# Designing a minibinder against a WYL domain-containing protein

A tryptophan on a strand is the landmark of this site on a WYL domain-containing protein from Aeromicrobium. The binder has 64 residues. All structures and binding effects here are computed, not measured.

Target sequence: MTSEVMIDERIAYAIEHRRQLEIRYVVGPQSRGPRVVNPHVVFTASTGALSLHAVQVSGFSSSGLEAPAWRSFDLARVWVIKLLDTTFEIDEELNLSNGELYTEIHLAVGS

Starting binder: MKIRYFKNPRERFFYNMNRLARALEREGYPPAFLVRLAYEILSPRERRLFRRWFERFLRRRRRR

Co-folded model of the target and the binder:
Amino acid sequence: MTSEVMIDERIAYAIEHRRQLEIRYVVGPQSRGPRVVNPHVVFTASTGALSLHAVQVSGFSSSGLEAPAWRSFDLARVWVIKLLDTTFEIDEELNLSNGELYTEIHLAVGS
Amino acid sequence: MKIRYFKNPRERFFYNMNRLARALEREGYPPAFLVRLAYEILSPRERRLFRRWFERFLRRRRRR
């Protein structure tokens, strides 16, 4: 029996065409300010959660954002605000062979 | 595993809102917080869809 994964087409397009996304990430009952991210991988995490691995380049960060940083987002909490026109370069530290992080990859840049 | 996409933005909205609501419910937040979040994060067009979705959501909760 084949399992199916529902993915927001804006996220899929952004990964396919290396376009930035503006998102909100909802933690608890309050939205935190918007973030701009370079989405790289949609995957199933070790917890079983459908997740997005992305480089956050600006916007809200609870610890402060001094430089672009890798983030894992639980897609159940991601609200896409806008697919941006800006493109990005695939981050050199991307490692699609990281089986400890990526239990199953569904979509990735460069594929 | 096979990727599927939504047929239209309304289907996507309802799916995404259901996922968000389930996450918040698991953490113990009442439905009133969804209304606050909708006002903060949704466009005016999306808020109209939210009202329809929320009406269904409340009906489902009353059956429980």

Target residues are labelled as such, and all others are the binder's. Each round edits the running best, initially the starting binder.

## Round 1

Q: R12, in helix 1, lies against target D8, E9 and R10, forming a salt bridge with E9. F33, in helix 2, touches target P29. What does R12→Y + F33→V do?

A: Predicted affinity decreases sharply, so both edits are dropped. Y12 hydrogen-bonds to target D8, and V33 still reaches target P29. Losing a positive charge beside acidic residues may matter, though neither edit is tested alone.

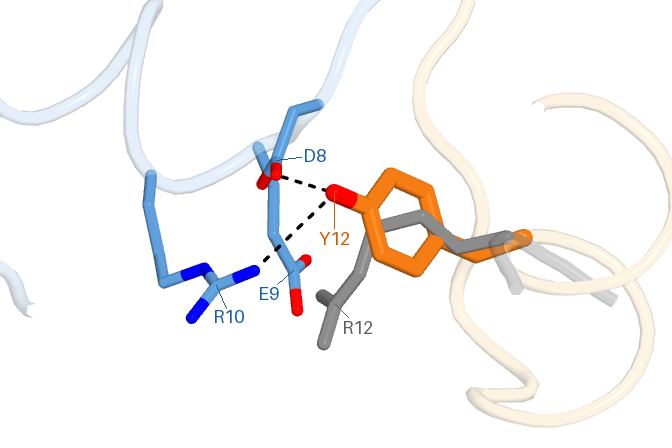
R12→Y near target D8, E9 and R10, with the old side chain gray, the new one orange and target residues blue. Each close-up shows one of several predicted models, with close polar atoms joined by dashes; the text counts only contacts that most of the models share.

## Round 2

Q: Strand residue I3 rests on target I7 and L107, while E40 in helix 2 grazes target R24 and S31. How does I3→V + E40→L fare?

A: Predicted affinity is about the same, and the running best stays. V3 touches target I7 and H106, while L40 remains peripheral. Valine probably preserves enough of isoleucine's branched, nonpolar character.

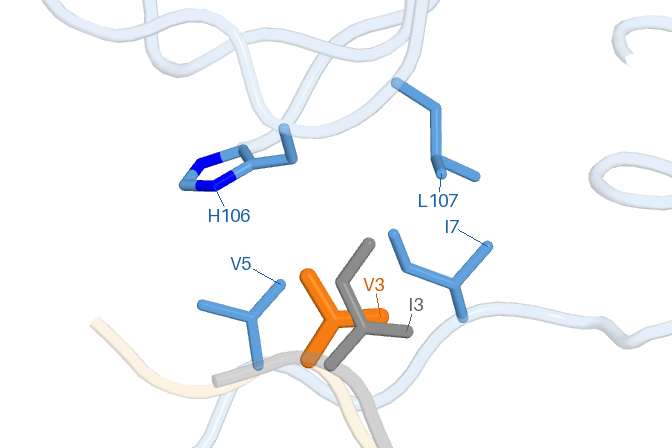
I3→V beside target V5, I7, H106 and L107.

## Round 3

Q: The backbone of strand residue K2 hydrogen-bonds to that of target S3 and V5. What follows from K2→R?

A: The edit is predicted to be harmless but brings no gain, and is not kept. R2 retains those bonds, touches target T2 and forms a salt bridge with target E4. Backbone pairing may be what counts here.

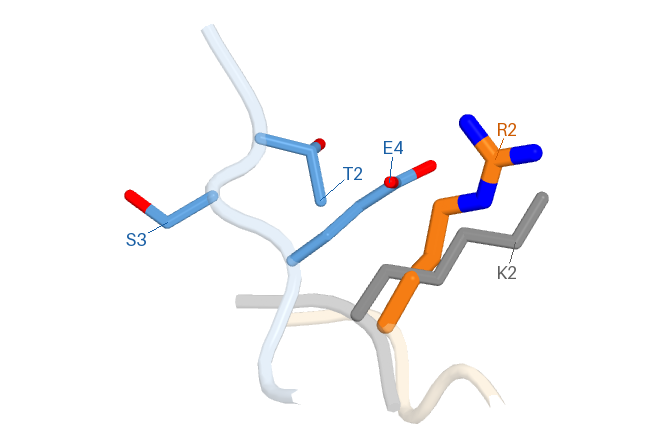
K2→R with target T2, S3 and E4.

## Round 4

Q: F6, on the strand, contacts target M6 and D8. Loop residue Y29 lies against target G28 and P29. What about F6→L + Y29→R?

A: Predicted affinity increases, making this the running best. L6 packs against target M6 and I7 and forms backbone hydrogen bonds with target I7 and E9. K7 now touches target E9, R12 loses its salt bridge there, and R29 only skims the target. The smaller leucine plausibly allows longer strand pairing, although either edit could contribute.

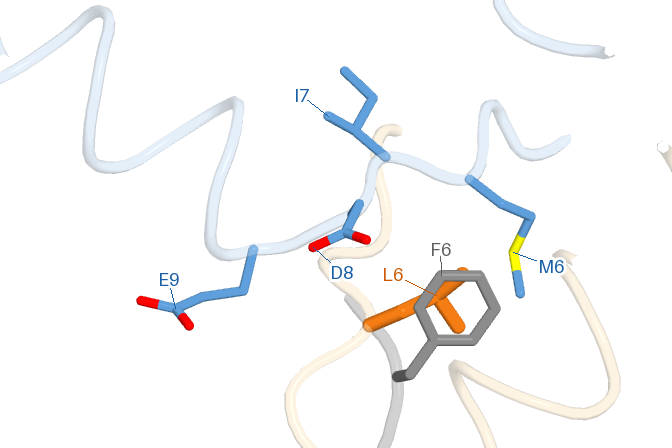
F6→L alongside target M6, I7, D8 and E9.

## Round 5

Q: L6 packs against target M6 and I7 and pairs with the target backbone. What happens with L6→E?

A: This design is predicted to bind more weakly, so leucine stays. E6 only brushes target M6 and E9, and its backbone bonds vanish, as does K2's bond to target S3. A carboxylate probably suits this nonpolar contact poorly, especially near acidic target residues.

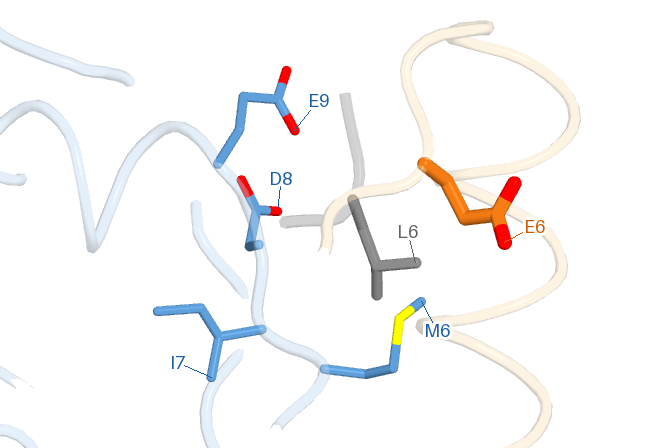
L6→E with target M6, I7, D8 and E9.

## Round 6

Q: L6 sits against target M6 and I7, whereas R36 in helix 2 has no lasting target contact. What does L6→Y + R36→P do?

A: The pair is predicted to be very harmful and is discarded. Y6 touches target M6 but lacks leucine's backbone bonds, as phenylalanine did. A ring may obstruct pairing, while proline may separately disrupt helix 2.

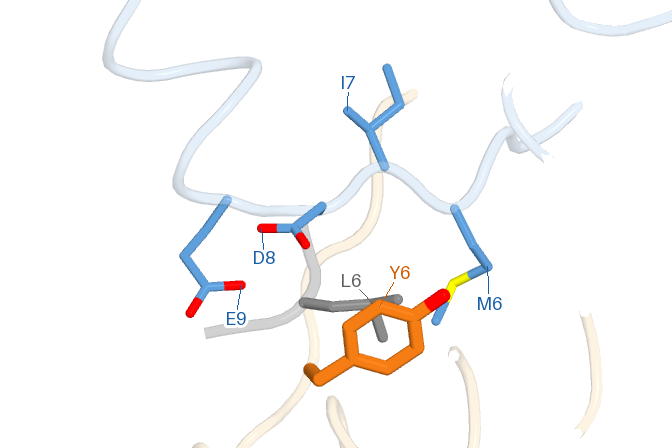
L6→Y near target M6, I7, D8 and E9.

## Round 7

Q: E46, in helix 3, only grazes target W79. How does E46→M fare?

A: Predicted affinity decreases steeply, and glutamate stays. M46 finds no stable target contact, and N16 loses a hydrogen bond to target D8. These small changes do not explain so large a loss.

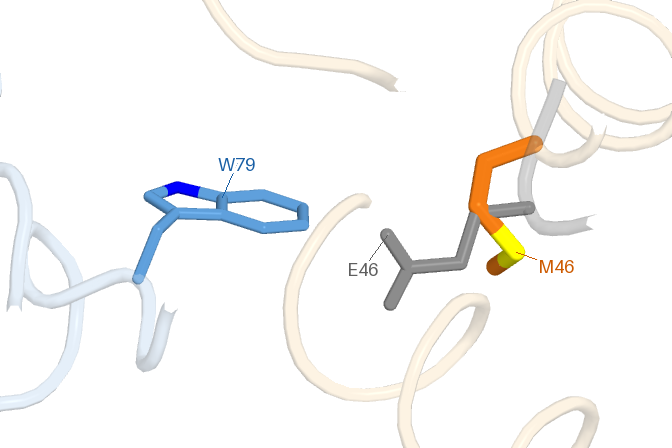
E46→M near target W79.

## Round 8

Q: M17 in helix 1 rests on target W79, which E46 brushes. What comes of M17→Q + E46→D?

A: Binding is predicted to be much weaker, so neither edit is kept. Q17 still touches target W79, but D46 does not. The N16 bond to target D8 and an E40 salt bridge to target R32 disappear. Position 46 may need glutamate's reach as well as its charge, though the more polar Q17 could be responsible.

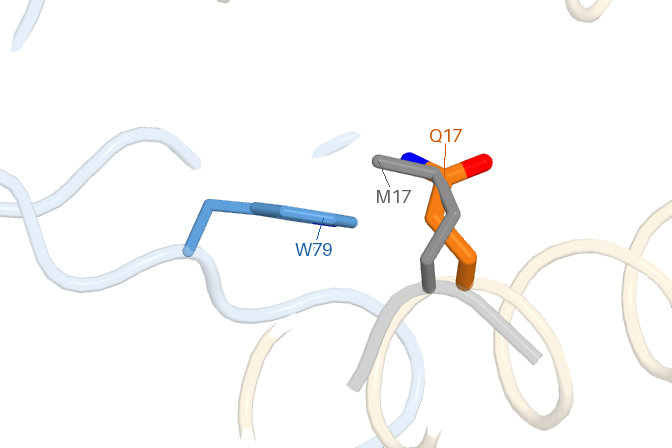
M17→Q beside target W79.

## Round 9

Q: L20 in helix 1 contacts target V26, and E46 skims target W79. What does L20→R + E46→Q do?

A: Predicted affinity decreases greatly, and the running best stands. The model cannot place this binder reliably, so its contacts are unknown. Putting a charge against valine could be costly, as could replacing E46.

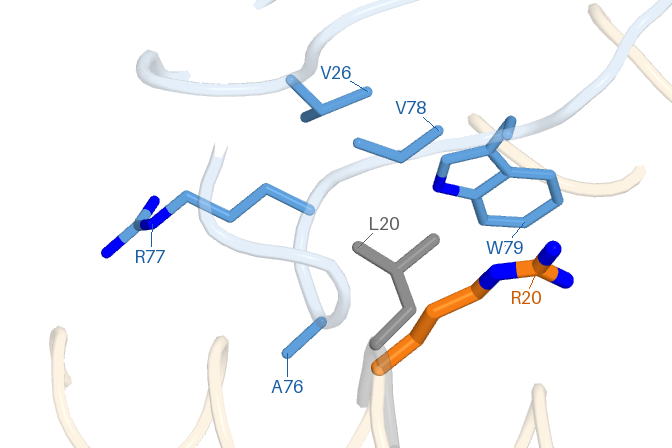
L20→R with target V26, A76, R77, V78 and W79.

## Round 10

Q: R29 lightly touches target G28 and P29, while E40 now forms salt bridges with target R24 and R32. What about R29→E + E40→D?

A: Predicted affinity hardly changes, and the edits are set aside. The binder shifts, with E29 clear of the target and D40 bridging to target R24 and touching target I81. New contacts, including I3 on target L50, may offset losses such as F13 on target W79.

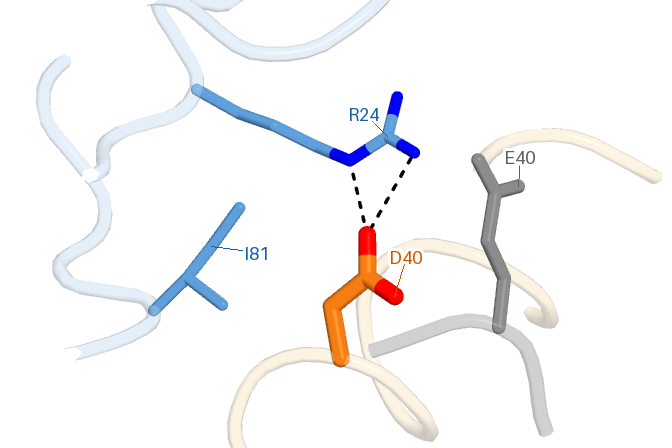
E40→D near target R24 and I81, with the old binder laid onto the new pose.

## Round 11

Q: Strand residue R4 touches target E4 and M6 and pairs with the backbone of target V5 and I7. R12 lies against target D8 and R10. What follows from R4→K + R12→N?

A: The pair is predicted to bind far more weakly and is dropped. K4 keeps the pairing and adds a salt bridge to target E4. N12 scarcely reaches target D8 and E9, and L6 loses its backbone bonds. The short, neutral asparagine is the likelier cause, but is not isolated.

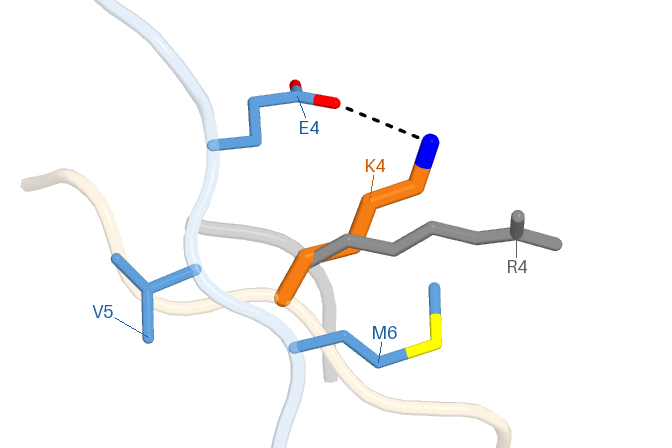
R4→K beside target E4, V5 and M6.

## Round 12

Q: Y15, in helix 1, leans on target M6. What does Y15→F do?

A: The edit is predicted to be helpful and joins the running best. F15 touches the same methionine, so the contacts offer no explanation. Removing the hydroxyl may spare the cost of shielding a polar group from water.

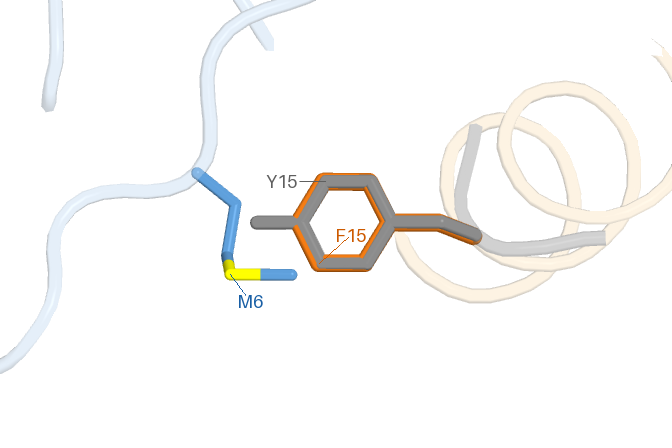
Y15→F against target M6.

## Round 13

Q: K2 pairs with target S3 and V5. R12 touches target R10 and again forms a salt bridge with target E9. In helix 2, E40 bridges to target R32, and I41 rests on target R24 and W79. How does K2→I + R12→K + E40→W + I41→Q fare?

A: Predicted affinity decreases drastically, and all four edits are discarded. No trustworthy pose emerges. Lost nonpolar packing at position 41 or tryptophan's bulk could contribute, but the causes cannot be separated.

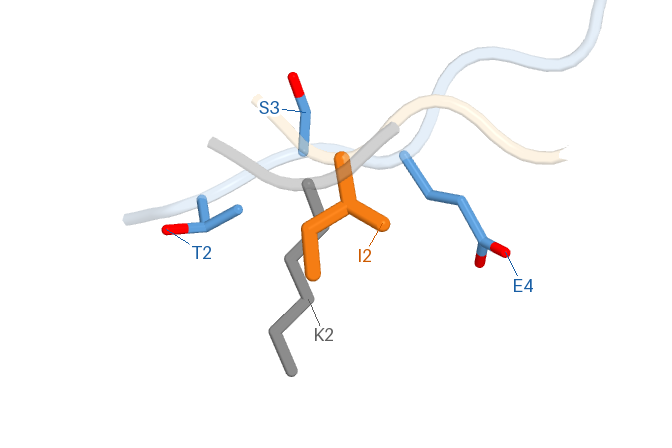
K2→I near target T2, S3 and E4.

## Round 14

Q: In helix 1, R19 touches target L75 and A76 and hydrogen-bonds to the L75 backbone. L24 grazes target V26 and R77, and E27 forms a salt bridge with target R77. R29 has no lasting contact. What about R19→Y + L24→H + E27→M + R29→K?

A: The set is predicted to be very harmful and is not kept. Y19 touches only target A76, H24 and M27 make glancing contacts, and K29 makes no steady one. Losing both the hydrogen bond and the salt bridge is a plausible cause.

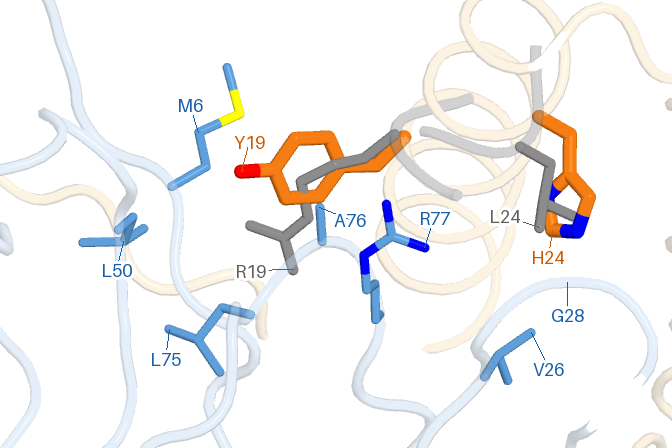
R19→Y + L24→H with target M6, V26, G28, L50, L75, A76 and R77.

## Round 15

Q: N16 in helix 1 hydrogen-bonds to target D8. Both it and loop residue L42 touch target W79. What does N16→R + L42→V do?

A: Much weaker binding is predicted, leaving the running best unchanged. The binder's placement becomes too uncertain to assign contacts. Arginine may crowd the tryptophan, or valine may be too short to reach it.

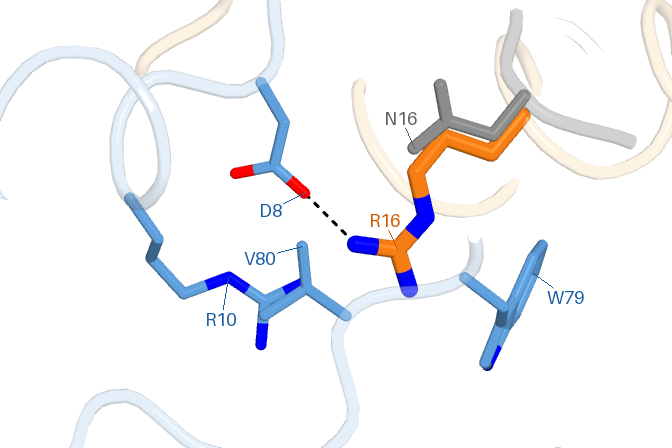
N16→R near target D8, R10, W79 and V80.

## Round 16

Q: F13 and L42 touch target W79, A23 in helix 1 grazes target A76 and R77, and L37 in helix 2 contacts target V26 and R32. What comes of F13→V + A23→V + L37→V + L42→F?

A: This design is predicted to bind more tightly and becomes the running best. All four positions keep their partners, and V23 also brushes target D74. M17 leaves target W79, and N16 loses its bond to target D8. Moving the aromatic ring from position 13 to 42 may improve the fit around the tryptophan, though no single edit can be credited.

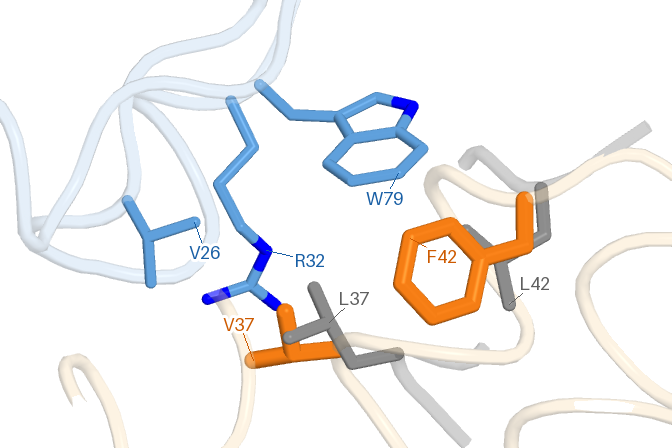
L37→V + L42→F with target V26, R32 and W79.

## What this target wants

The best design overall carries the edits of rounds 4, 12 and 16. It is predicted to bind far more tightly than the starting binder, with a confidently modelled interface.

Final binder: MKIRYLKNPRERVFFNMNRLARVLEREGRPPAFLVRVAYEIFSPRERRLFRRWFERFLRRRRRR

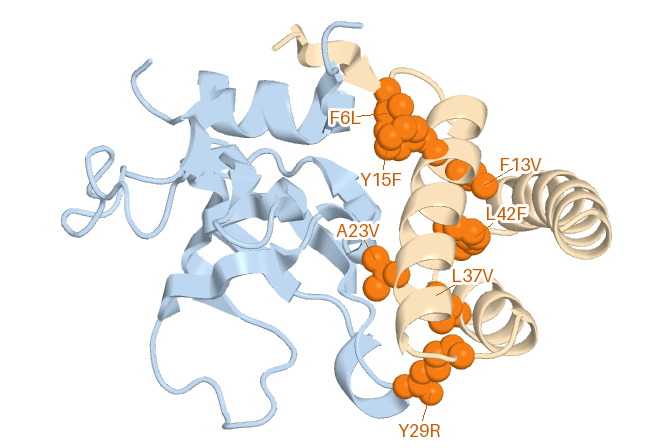
The final complex, with the target pale blue, the binder pale orange and side chains that differ from the start as orange spheres.

The predictions favor a binder strand that pairs, through K2, R4 and L6, with the target backbone from S3 to E9. Position 6 does best with a compact nonpolar side chain, and position 15 prefers phenylalanine to tyrosine against target M6. They also favor mostly nonpolar packing around target W79, from V13, I41 and F42 alongside N16, with L20 and V37 covering target V26.

Among charged residues, the predictions support keeping R12 beside target D8 and E9, R19 at the target L75 backbone, and E27 opposite target R77, though these were only changed alongside other edits. Glutamate at 46 also appears important, for unclear reasons. Positions 2, 3, 29 and 40 tolerate some change.

The predictions argue against an acid at position 6 or methionine at 46. Less certainly, they disfavor a ring at 6, proline in helix 2, and arginine at 16 or 20.